# Substitutions in a nanobody against a cyanobacterial DUF4365 protein

The nanobody covered a mostly helical surface of a DUF4365 domain-containing protein from Cyanophyceae, where hydrophobic side chains lay among glutamines and charged residues. All structures and binding outcomes reported here were computed, and none was measured.

Target sequence: MENKSCFHWIVRNNFDDADFWLVNKGSLKDLGNPVKQFQPYYTGLKCPVLILPEYGYYLCVYFQQIGVWRKYAIGATNYQSLRITDIRRIFNELSQQHSMQYNGGINVKITY

Starting nanobody sequence: QVQLQESGGGLVQAGDSLRLSCAASGRSISPYTMGWFRQAPGKEREFVAGISPVFGGTHYADFVKGRFTISRDNVKNTVYLQMNSLKPEDTAVYYCAARGSLLIPTSEGDYDYWGQGTQVTVSS

Computed backbone of the complex, before any changes:
């Protein structure tokens, strides 16, 4: 059973207890968009302790807008998907970068 | 397919400041971690500074000691290195680099795209 930590994001499919979910199938413009409605096949995210779910939601909007997911899209031009392993990799990197900034003396806070 | 072009190098005296620019084309740098490396004649290319697309995250080599500041302007698709209090030891070719991920590694092998470099020479 995973415990919520200061920097760790929980990433699962079929995750009805998540804070929100990422669209992981469809057109490139939709991949990675966060949504607030559970679907068993969407990838669910639970934010770490130091990130309010509302801020985590809009961080994911930002990720989609700047094109973070583009290189991970697989499939046909009109139907693409994101693998959960790639989603988990990005959020693991996010956790590490967040921890480095918090602990490295740069006062970048994601607060209420 | 990100193309990077450095500019702003030159000859300066010790104690002077310079600002290097790295103009990117081909793709937006918004999702990229950007870095600056340098290489003096006969030496290995070494990490100087990097900037992540998230949390305003930056990382500097120990020798920088607060003298350099990396920044990015995603609208202009450009990365900057503000170099203050320059020393003769800072003489090198400075390279801009990019990687399509969030972390700021310090090894040149972890960066995918490179510029051609701009020479910085600091005289005593």
């Amino acid at each position: 059973m995973e415990n919520k930590s200061c920097f760790h994001w929980i990433v699962r499919n079929n995750f009805d207890d998540a804070d929100f979910w990422l669209v992981n199938k469809g057109s490139l413009k939709d991949l990675g968009n966060p949504v607030k409605q559970f679907q068993p096949y969407y990838t669910g995210l639970k934010c770490p302790v130091l990130i309010l779910p509302e801020y985590g939601y809009y961080l994911c909007v930002y990720f989609q807008q700047i094109g973070v997911w583009r290189k991970y899209a697989i499939g046909a031009t009109n139907y693409q998907s994101l693998r959960i392993t790639d989603i988990r990799r990005i959020f693991n990197e996010l956790s590490q970068q967040h921890s480095m900034q918090y602990n490295g003396g740069i006062n970048v806070k994601i607060t209420y | 397919q990100v193309q990077l072009q450095e500019s702003g190098g030159g000859l300066v005296q010790a104690g002077d400041s310079l600002r290097l620019s790295c103009a990117a084309s081909g793709r937006s740098i918004s999702p990229y971690t950007m870095g600056w490396f340098r290489q003096a004649p006969g030496k290995e290319r070494e990490f100087v500074a990097g900037i992540s697309p998230v949390f305003g995250g930056t990382h500097y080599a120990d020798f920088v000691k607060g003298r350099f500041t990396i920044s990015r302007d995603n609208v202009k698709n450009t990365v900057y290195l503000q170099m203050n209090s320059l020393k003769p030891e800072d003489t090198a070719v400075y390279y801009c680099a990019a990687r399509g991920s969030l972390l700021i590694p310090t090894s040149e092998g972890d960066y995918d795209y490179w510029g051609q470099g701009t020479q910085v020479t600091v005289s005593s």

Residues are numbered sequentially along each chain, not by an antibody scheme. Initially, the binder's CDR1 loop rested on target residues Ile66 to Val68. CDR2 met target Phe63, Leu94, Gln97, His98 and Gln101, while CDR3 reached target Lys71, Glu93, Leu94, Gln96 and Gln97.

## 1. G57I/L103I

Grafting G57I/L103I onto the starting design greatly loosened its predicted grip. Binder Gly57 in CDR2 had only grazed target Gln97 and Gln101, while Leu103 in CDR3 lay against target Glu93, Gln96 and Gln97. The variant had no reliable pose. Isoleucine branches close to the backbone and may have been awkward at either site.

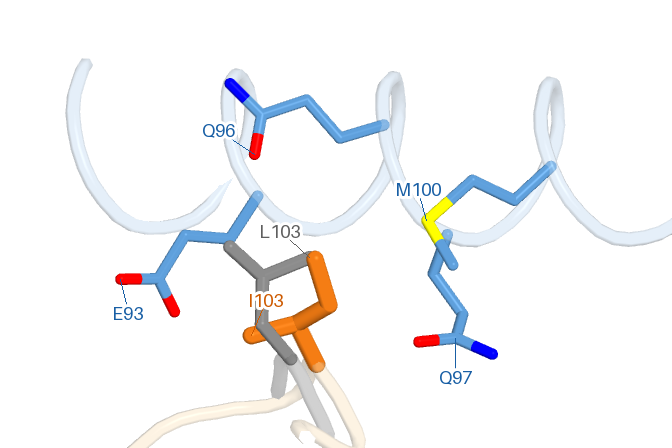
L103I near target Glu93, Gln96 and Gln97, with the old side chain gray, the new one orange and target residues blue. Dashes in these pictures mark polar contacts in a single prediction; the text follows the consensus of the predictions, so the two can differ.

## 2. F55Y/I104V

In predicted binding, F55Y/I104V underperformed the starting design. Binder Phe55 in CDR2 had rested on target Leu94, Gln97 and His98, whereas Ile104 in CDR3 scarcely reached Gln97. No dependable complex emerged. A hydroxyl added at a partly hydrophobic contact could have been costly, but the shortening of residue 104 could also have contributed.

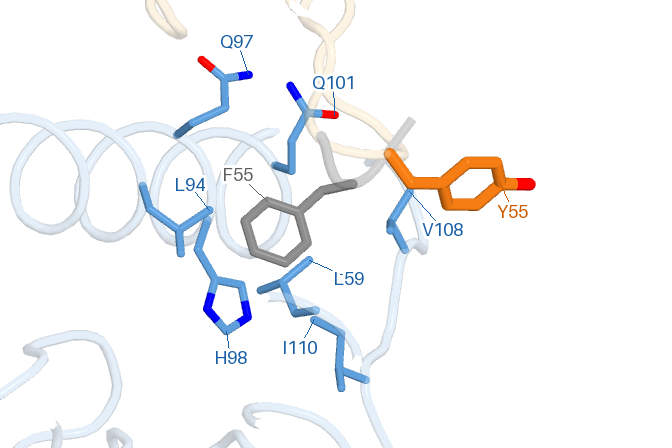
F55Y, overlaid on the earlier pose, near target Leu94, Gln97 and His98.

## 3. V54I/G57R

With V54I/G57R, predicted affinity fell sharply. Binder Val54 in CDR2 had nestled against target Phe63, Leu94 and Gln97, and Gly57 had brushed the target's glutamines. The variant could not be placed with confidence. Both substitutions added bulk, so crowding of the loop was one possible cause.

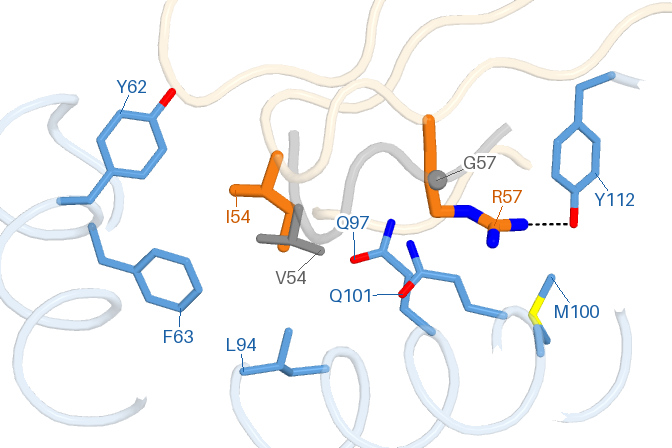
V54I/G57R near target Phe63, Leu94, Gln97 and Gln101.

## 4. L102D/L103F

The predicted verdict on L102D/L103F was much worse. Binder Leu102 in CDR3 had lain against target Glu93 and Leu94, with a backbone hydrogen bond to Glu93, and Leu103 touched the same helix. The new pose was uncertain. Aspartate would put a negative charge beside the target's glutamate, although the larger ring at 103 may also have interfered.

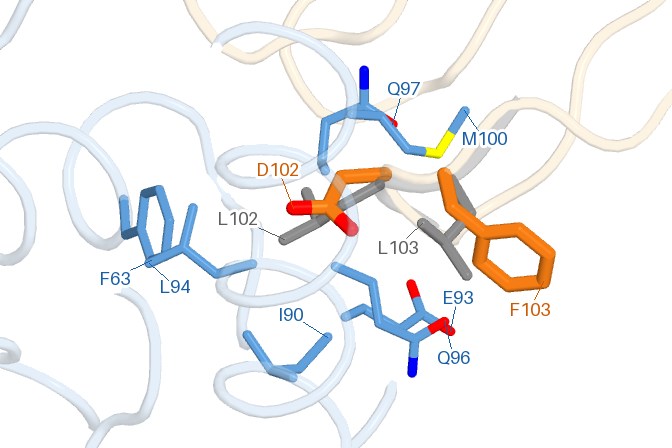
L102D/L103F, overlaid on the earlier pose, near target Glu93, Leu94, Gln96 and Gln97.

## 5. S30N/S52N

The S30N/S52N variant was predicted to be a far weaker binder than the starting design. Binder Ser30 in CDR1 had touched target Ile66, and Ser52 in CDR2 had touched target Gln97. Neither asparagine could be located reliably. Both substitutions kept polarity while adding size, and the contacts did not show which was responsible.

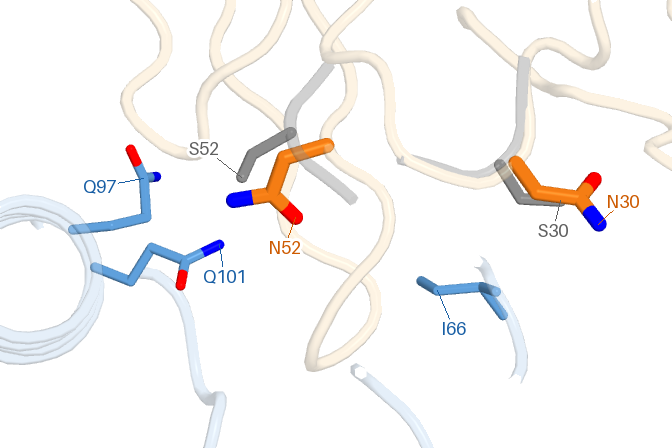
S30N/S52N near target Ile66, Gln97 and Gln101.

## 6. F55R

Introducing F55R loosened the modelled grip, and no trustworthy pose remained. The binder's phenylalanine had covered target Leu94, Gln97 and His98. Its flexible, charged replacement was probably a poor partner for the leucine. Like the earlier tyrosine, arginine brought a polar group to the end of a large side chain.

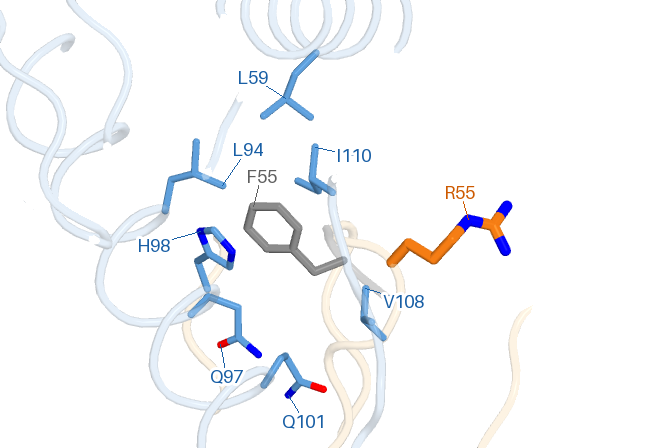
F55R, overlaid on the earlier pose, near target Leu94, Gln97 and His98.

## 7. L102K

The L102K variant fell far short of the starting design in predicted binding. Binder Leu102 had contacted target Glu93 and Leu94, and lysine might in principle have paired with the glutamate, but no convincing complex formed. The result suggested that hydrophobic contact mattered more here than a complementary charge.

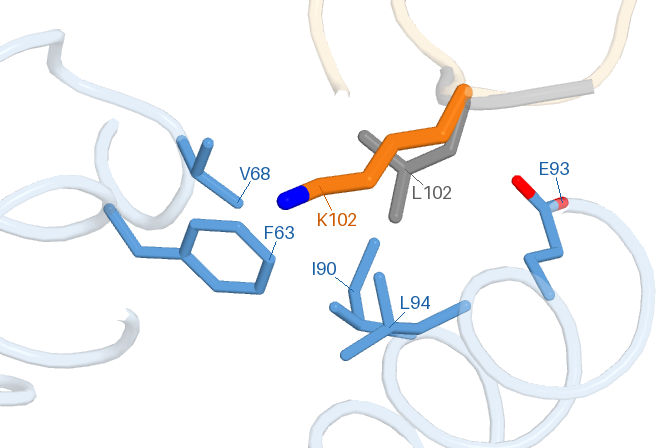
L102K, overlaid on the earlier pose, near target Phe63, Glu93 and Leu94.

## 8. P53R/G100T

After P53R/G100T, computed affinity dropped steeply. Binder Pro53 in CDR2 had made only glancing contact with target Tyr62, and the backbone of Gly100 in CDR3 had hydrogen-bonded to target Lys71. The variant's position was unresolved. Replacing proline or glycine alters backbone preferences, so either loop may have changed shape.

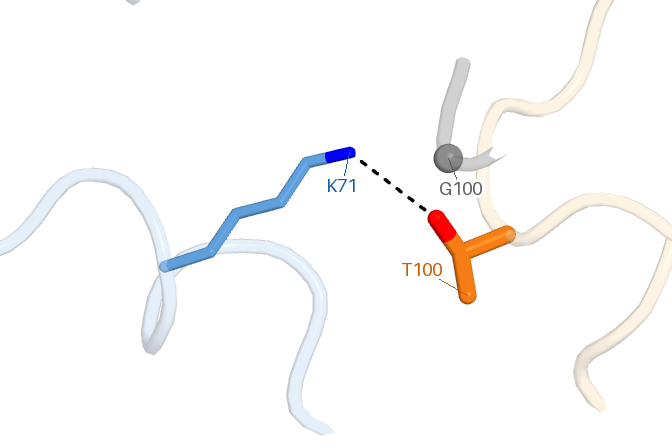
G100T near target Lys71.

## 9. L102V

In a word, the prediction for L102V was better. Binder Val102 kept leucine's backbone hydrogen bond to target Glu93 and its packing on Glu93 and Leu94. Elsewhere, binder Phe55 gained contact with target Leu59, and the backbone of binder Ile104 bonded to target Gln97. A smaller hydrophobic residue may have let the loops settle closer. This variant became the best design so far.

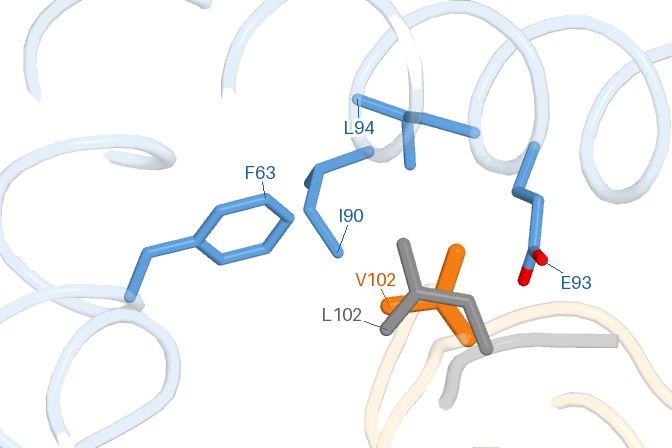
L102V near target Phe63, Ile90, Glu93 and Leu94.

## 10. S30R/F55V

The S30R/F55V variant was predicted to bind much more strongly than the best design so far. Binder Arg30 lay on target Ile66, as serine had. Val55 gave up phenylalanine's contacts with target Leu59, Leu94 and His98 and made a backbone hydrogen bond to target Gln101. Binder Val102 also reached target Phe63.

Removing the ring may have allowed a closer fit, but the two effects were not separated. Both substitutions were carried forward.

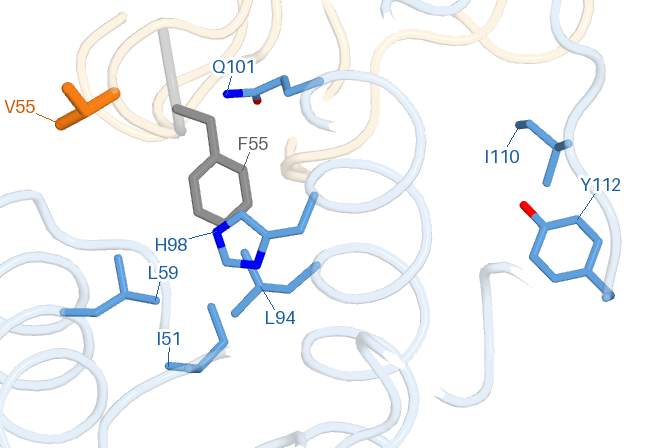
F55V near target Leu59, Leu94, His98 and Gln101.

## 11. V55F/R99L

Adding V55F/R99L to the best design so far markedly weakened its predicted hold. Binder Val55 had supplied the backbone bond to target Gln101, and Arg99 in CDR3 had formed a salt bridge with target Glu93. No reliable pose was found. Leucine could not form that bridge and the restored ring may have displaced CDR2, so either could account for the loss.

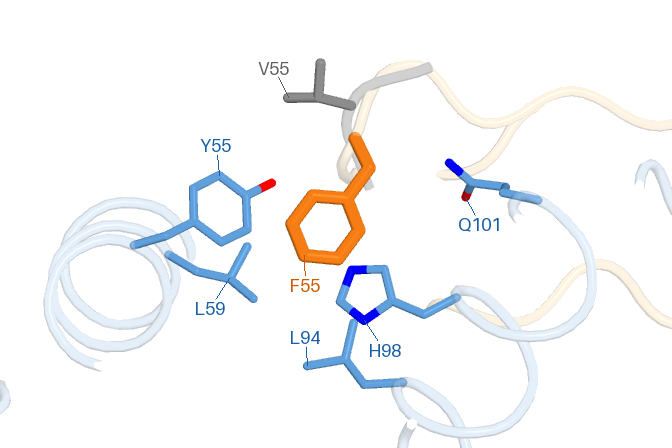
V55F, overlaid on the earlier pose, near target Leu59, Leu94, His98 and Gln101.

## 12. G100F/P105A

The G100F/P105A variant outperformed the best design so far in predicted binding. Binder Phe100 traded glycine's backbone bond to target Lys71 for packing against target Val68, Lys71 and Tyr72. Position 105 in CDR3 had no persistent target contact as either proline or alanine.

The binder lost the Arg99 salt bridge and the backbone bonds from Val102 and Leu103, all to target Glu93, and its Arg27 came near the like-charged target Arg70. The new aromatic contact plausibly outweighed these costs, although Ala105 may have helped indirectly. Both substitutions were retained.

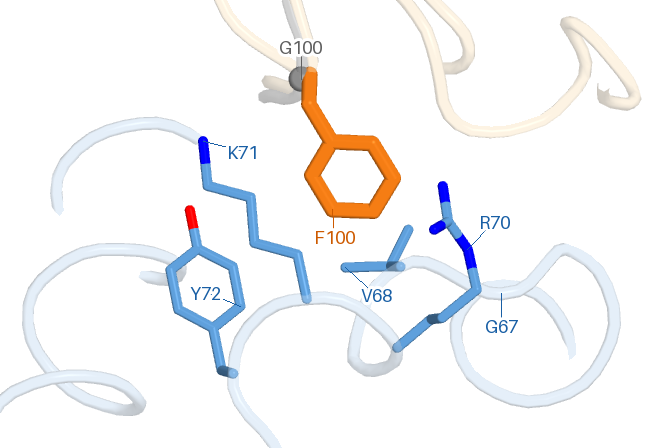
G100F near target Val68, Lys71 and Tyr72.

## 13. P31Y/V54K

When the binder received P31Y/V54K, its predicted affinity fell a long way. Binder Pro31 in CDR1 had sat on target Ile66, Gly67 and Val68, and Val54 on target Gln97. The variant adopted no well-defined pose. Tyrosine may have been too large for the proline's site, or lysine unsuited to a position near hydrophobic target residues.

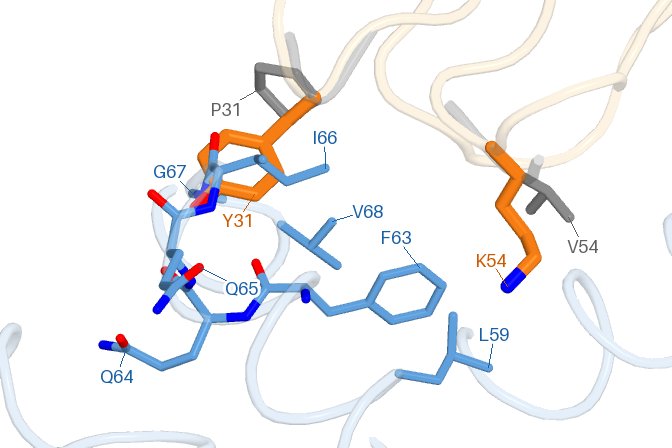
P31Y/V54K, overlaid on the earlier pose, near target Phe63, Ile66, Gly67 and Val68.

## 14. V102S

Summed up, V102S was much worse in predicted binding. Binder Val102 had fitted against target Phe63, Glu93 and Leu94, whereas serine yielded no credible complex. Small size alone was evidently insufficient. Together with the lysine result and the aspartate-containing pair, this suggested a need for a nonpolar side chain.

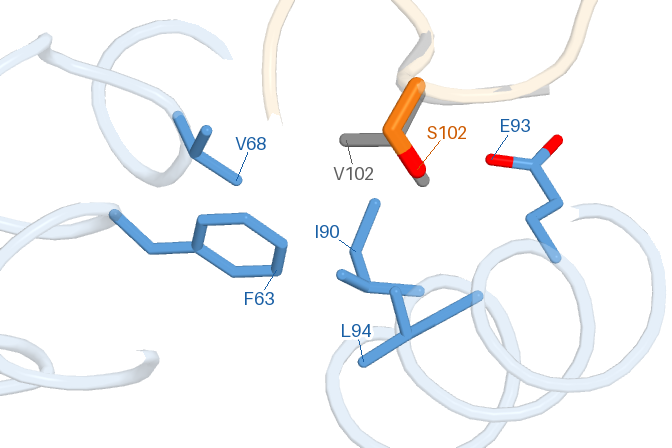
V102S, overlaid on the earlier pose, near target Phe63, Glu93 and Leu94.

## 15. R30F/V55T

The R30F/V55T variant was modelled as a much weaker binder than the best design so far. Binder Arg30 had rested on target Ile66, and the Val55 backbone had bonded to target Gln101. The new arrangement was uncertain. Threonine resembles valine in shape and could in principle keep that bond, so its added polarity or the rigid ring at 30 may have been responsible.

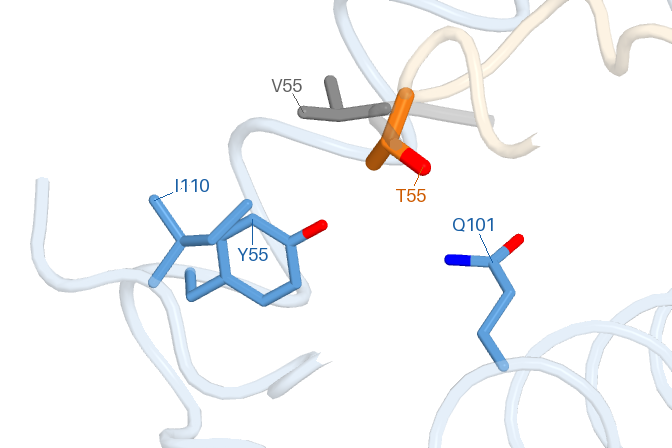
V55T, overlaid on the earlier pose, near target Tyr55, Gln101 and Ile110.

## 16. S52Q

Grafting S52Q onto the best design so far severely loosened its predicted grip. Binder Ser52 had sat against target Gln97, and the glutamine variant could not be positioned reliably. Space there was probably too limited for a longer side chain, consistent with the earlier pair containing asparagine at 52.

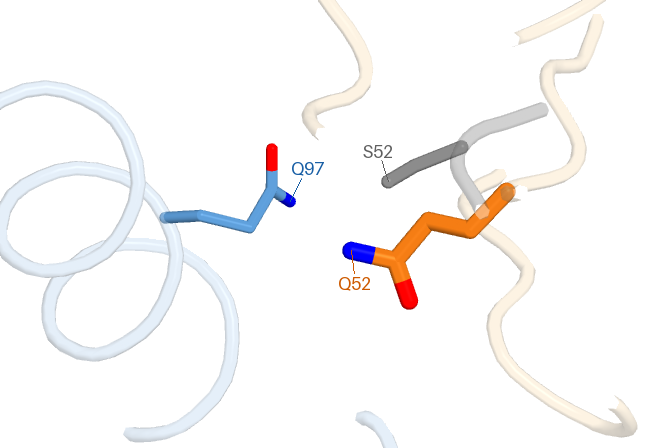
S52Q near target Gln97.

## 17. F100L

Predicted binding of F100L lagged far behind the best design so far. Binder Phe100 had spanned target Val68, Lys71 and Tyr72, but leucine gave no dependable pose. This single substitution showed that the design relied on phenylalanine there, perhaps because a broad, flat ring covered the patch better than a branched chain.

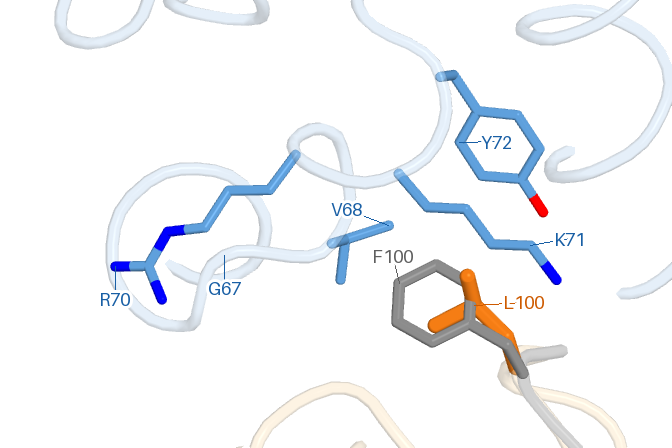
F100L near target Val68, Lys71 and Tyr72.

## 18. R30K/S101A

With R30K/S101A, predicted affinity held about steady. Binder Lys30 lay on target Ile66 as arginine had. In CDR3, Ala101 lost serine's hydrogen bond to target Glu93 and only skimmed it. Meanwhile, binder Val54 gained contact with target Leu94 and Val102 recovered its backbone bond to Glu93, which may have compensated. The pair was not carried forward.

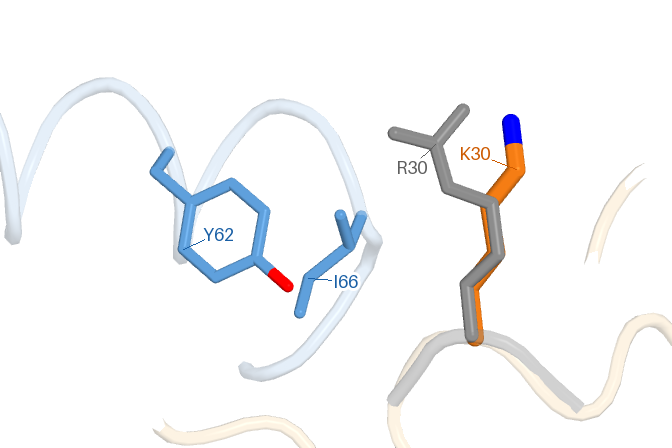
R30K near target Tyr62 and Ile66.

## 19. V55F/F100G

The predicted outcome of V55F/F100G, which restored two starting residues, was much worse, and the pose shifted. Binder Phe55 lay on target Leu94, Gln97 and His98 in place of valine's backbone bond to Gln101. Gly100 exchanged the ring's packing for a backbone bond to target Tyr72.

Binder Val54 regained target Phe63 and Leu94, and the Arg99 salt bridge to target Glu93 returned, but binder Val102 left Phe63. The recovered contacts apparently did not offset those lost, though neither reversion was isolated.

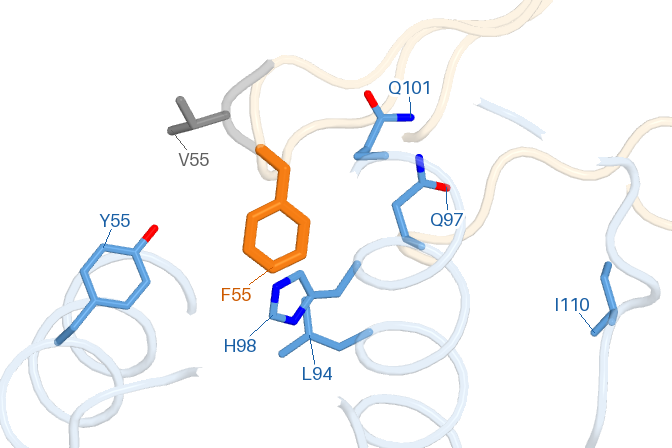
V55F near target Leu94, Gln97, His98 and Gln101.

## The final design and what the target favors

The best design overall came from step 12 and carried S30R/F55V/G100F/L102V/P105A. It had a confidently modelled interface and was predicted to bind far better than the starting nanobody.

Final sequence: QVQLQESGGGLVQAGDSLRLSCAASGRSIRPYTMGWFRQAPGKEREFVAGISPVVGGTHYADFVKGRFTISRDNVKNTVYLQMNSLKPEDTAVYYCAARFSVLIATSEGDYDYWGQGTQVTVSS

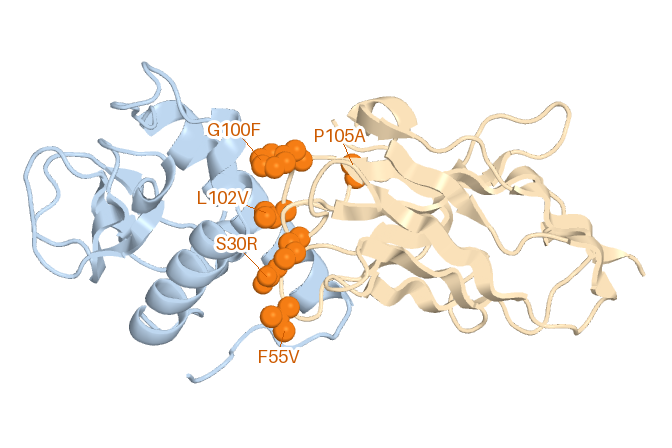
The final complex, with the target pale blue, the binder pale orange and side chains that differ from the start as orange spheres.

The clearest preferences lay in CDR3. The predictions favored an aromatic ring at binder position 100, against target Val68, Lys71 and Tyr72, and a compact hydrophobic valine at 102, against target Phe63, Glu93 and Leu94. Binder Leu103 and Ile104 extended the interface along that helix, both touching target Gln97. The Arg99 salt bridge and Ser101 hydrogen bond to target Glu93 each appeared dispensable when other contacts compensated.

In CDR2, the predictions favored a small serine at 52 beside target Gln97. The best design also had valine at 55, its backbone bonded to target Gln101, and kept Pro53, Val54 and Gly57. In CDR1, it kept Pro31 on target Ile66 to Val68, with arginine at 30, where lysine also seemed acceptable. These choices, apart from Ser52, rested largely on paired substitutions and were less certain.

The predictions argued against charged or polar residues at binder position 102, leucine at 100, longer side chains at 52, and large, polar-tipped ones at 55.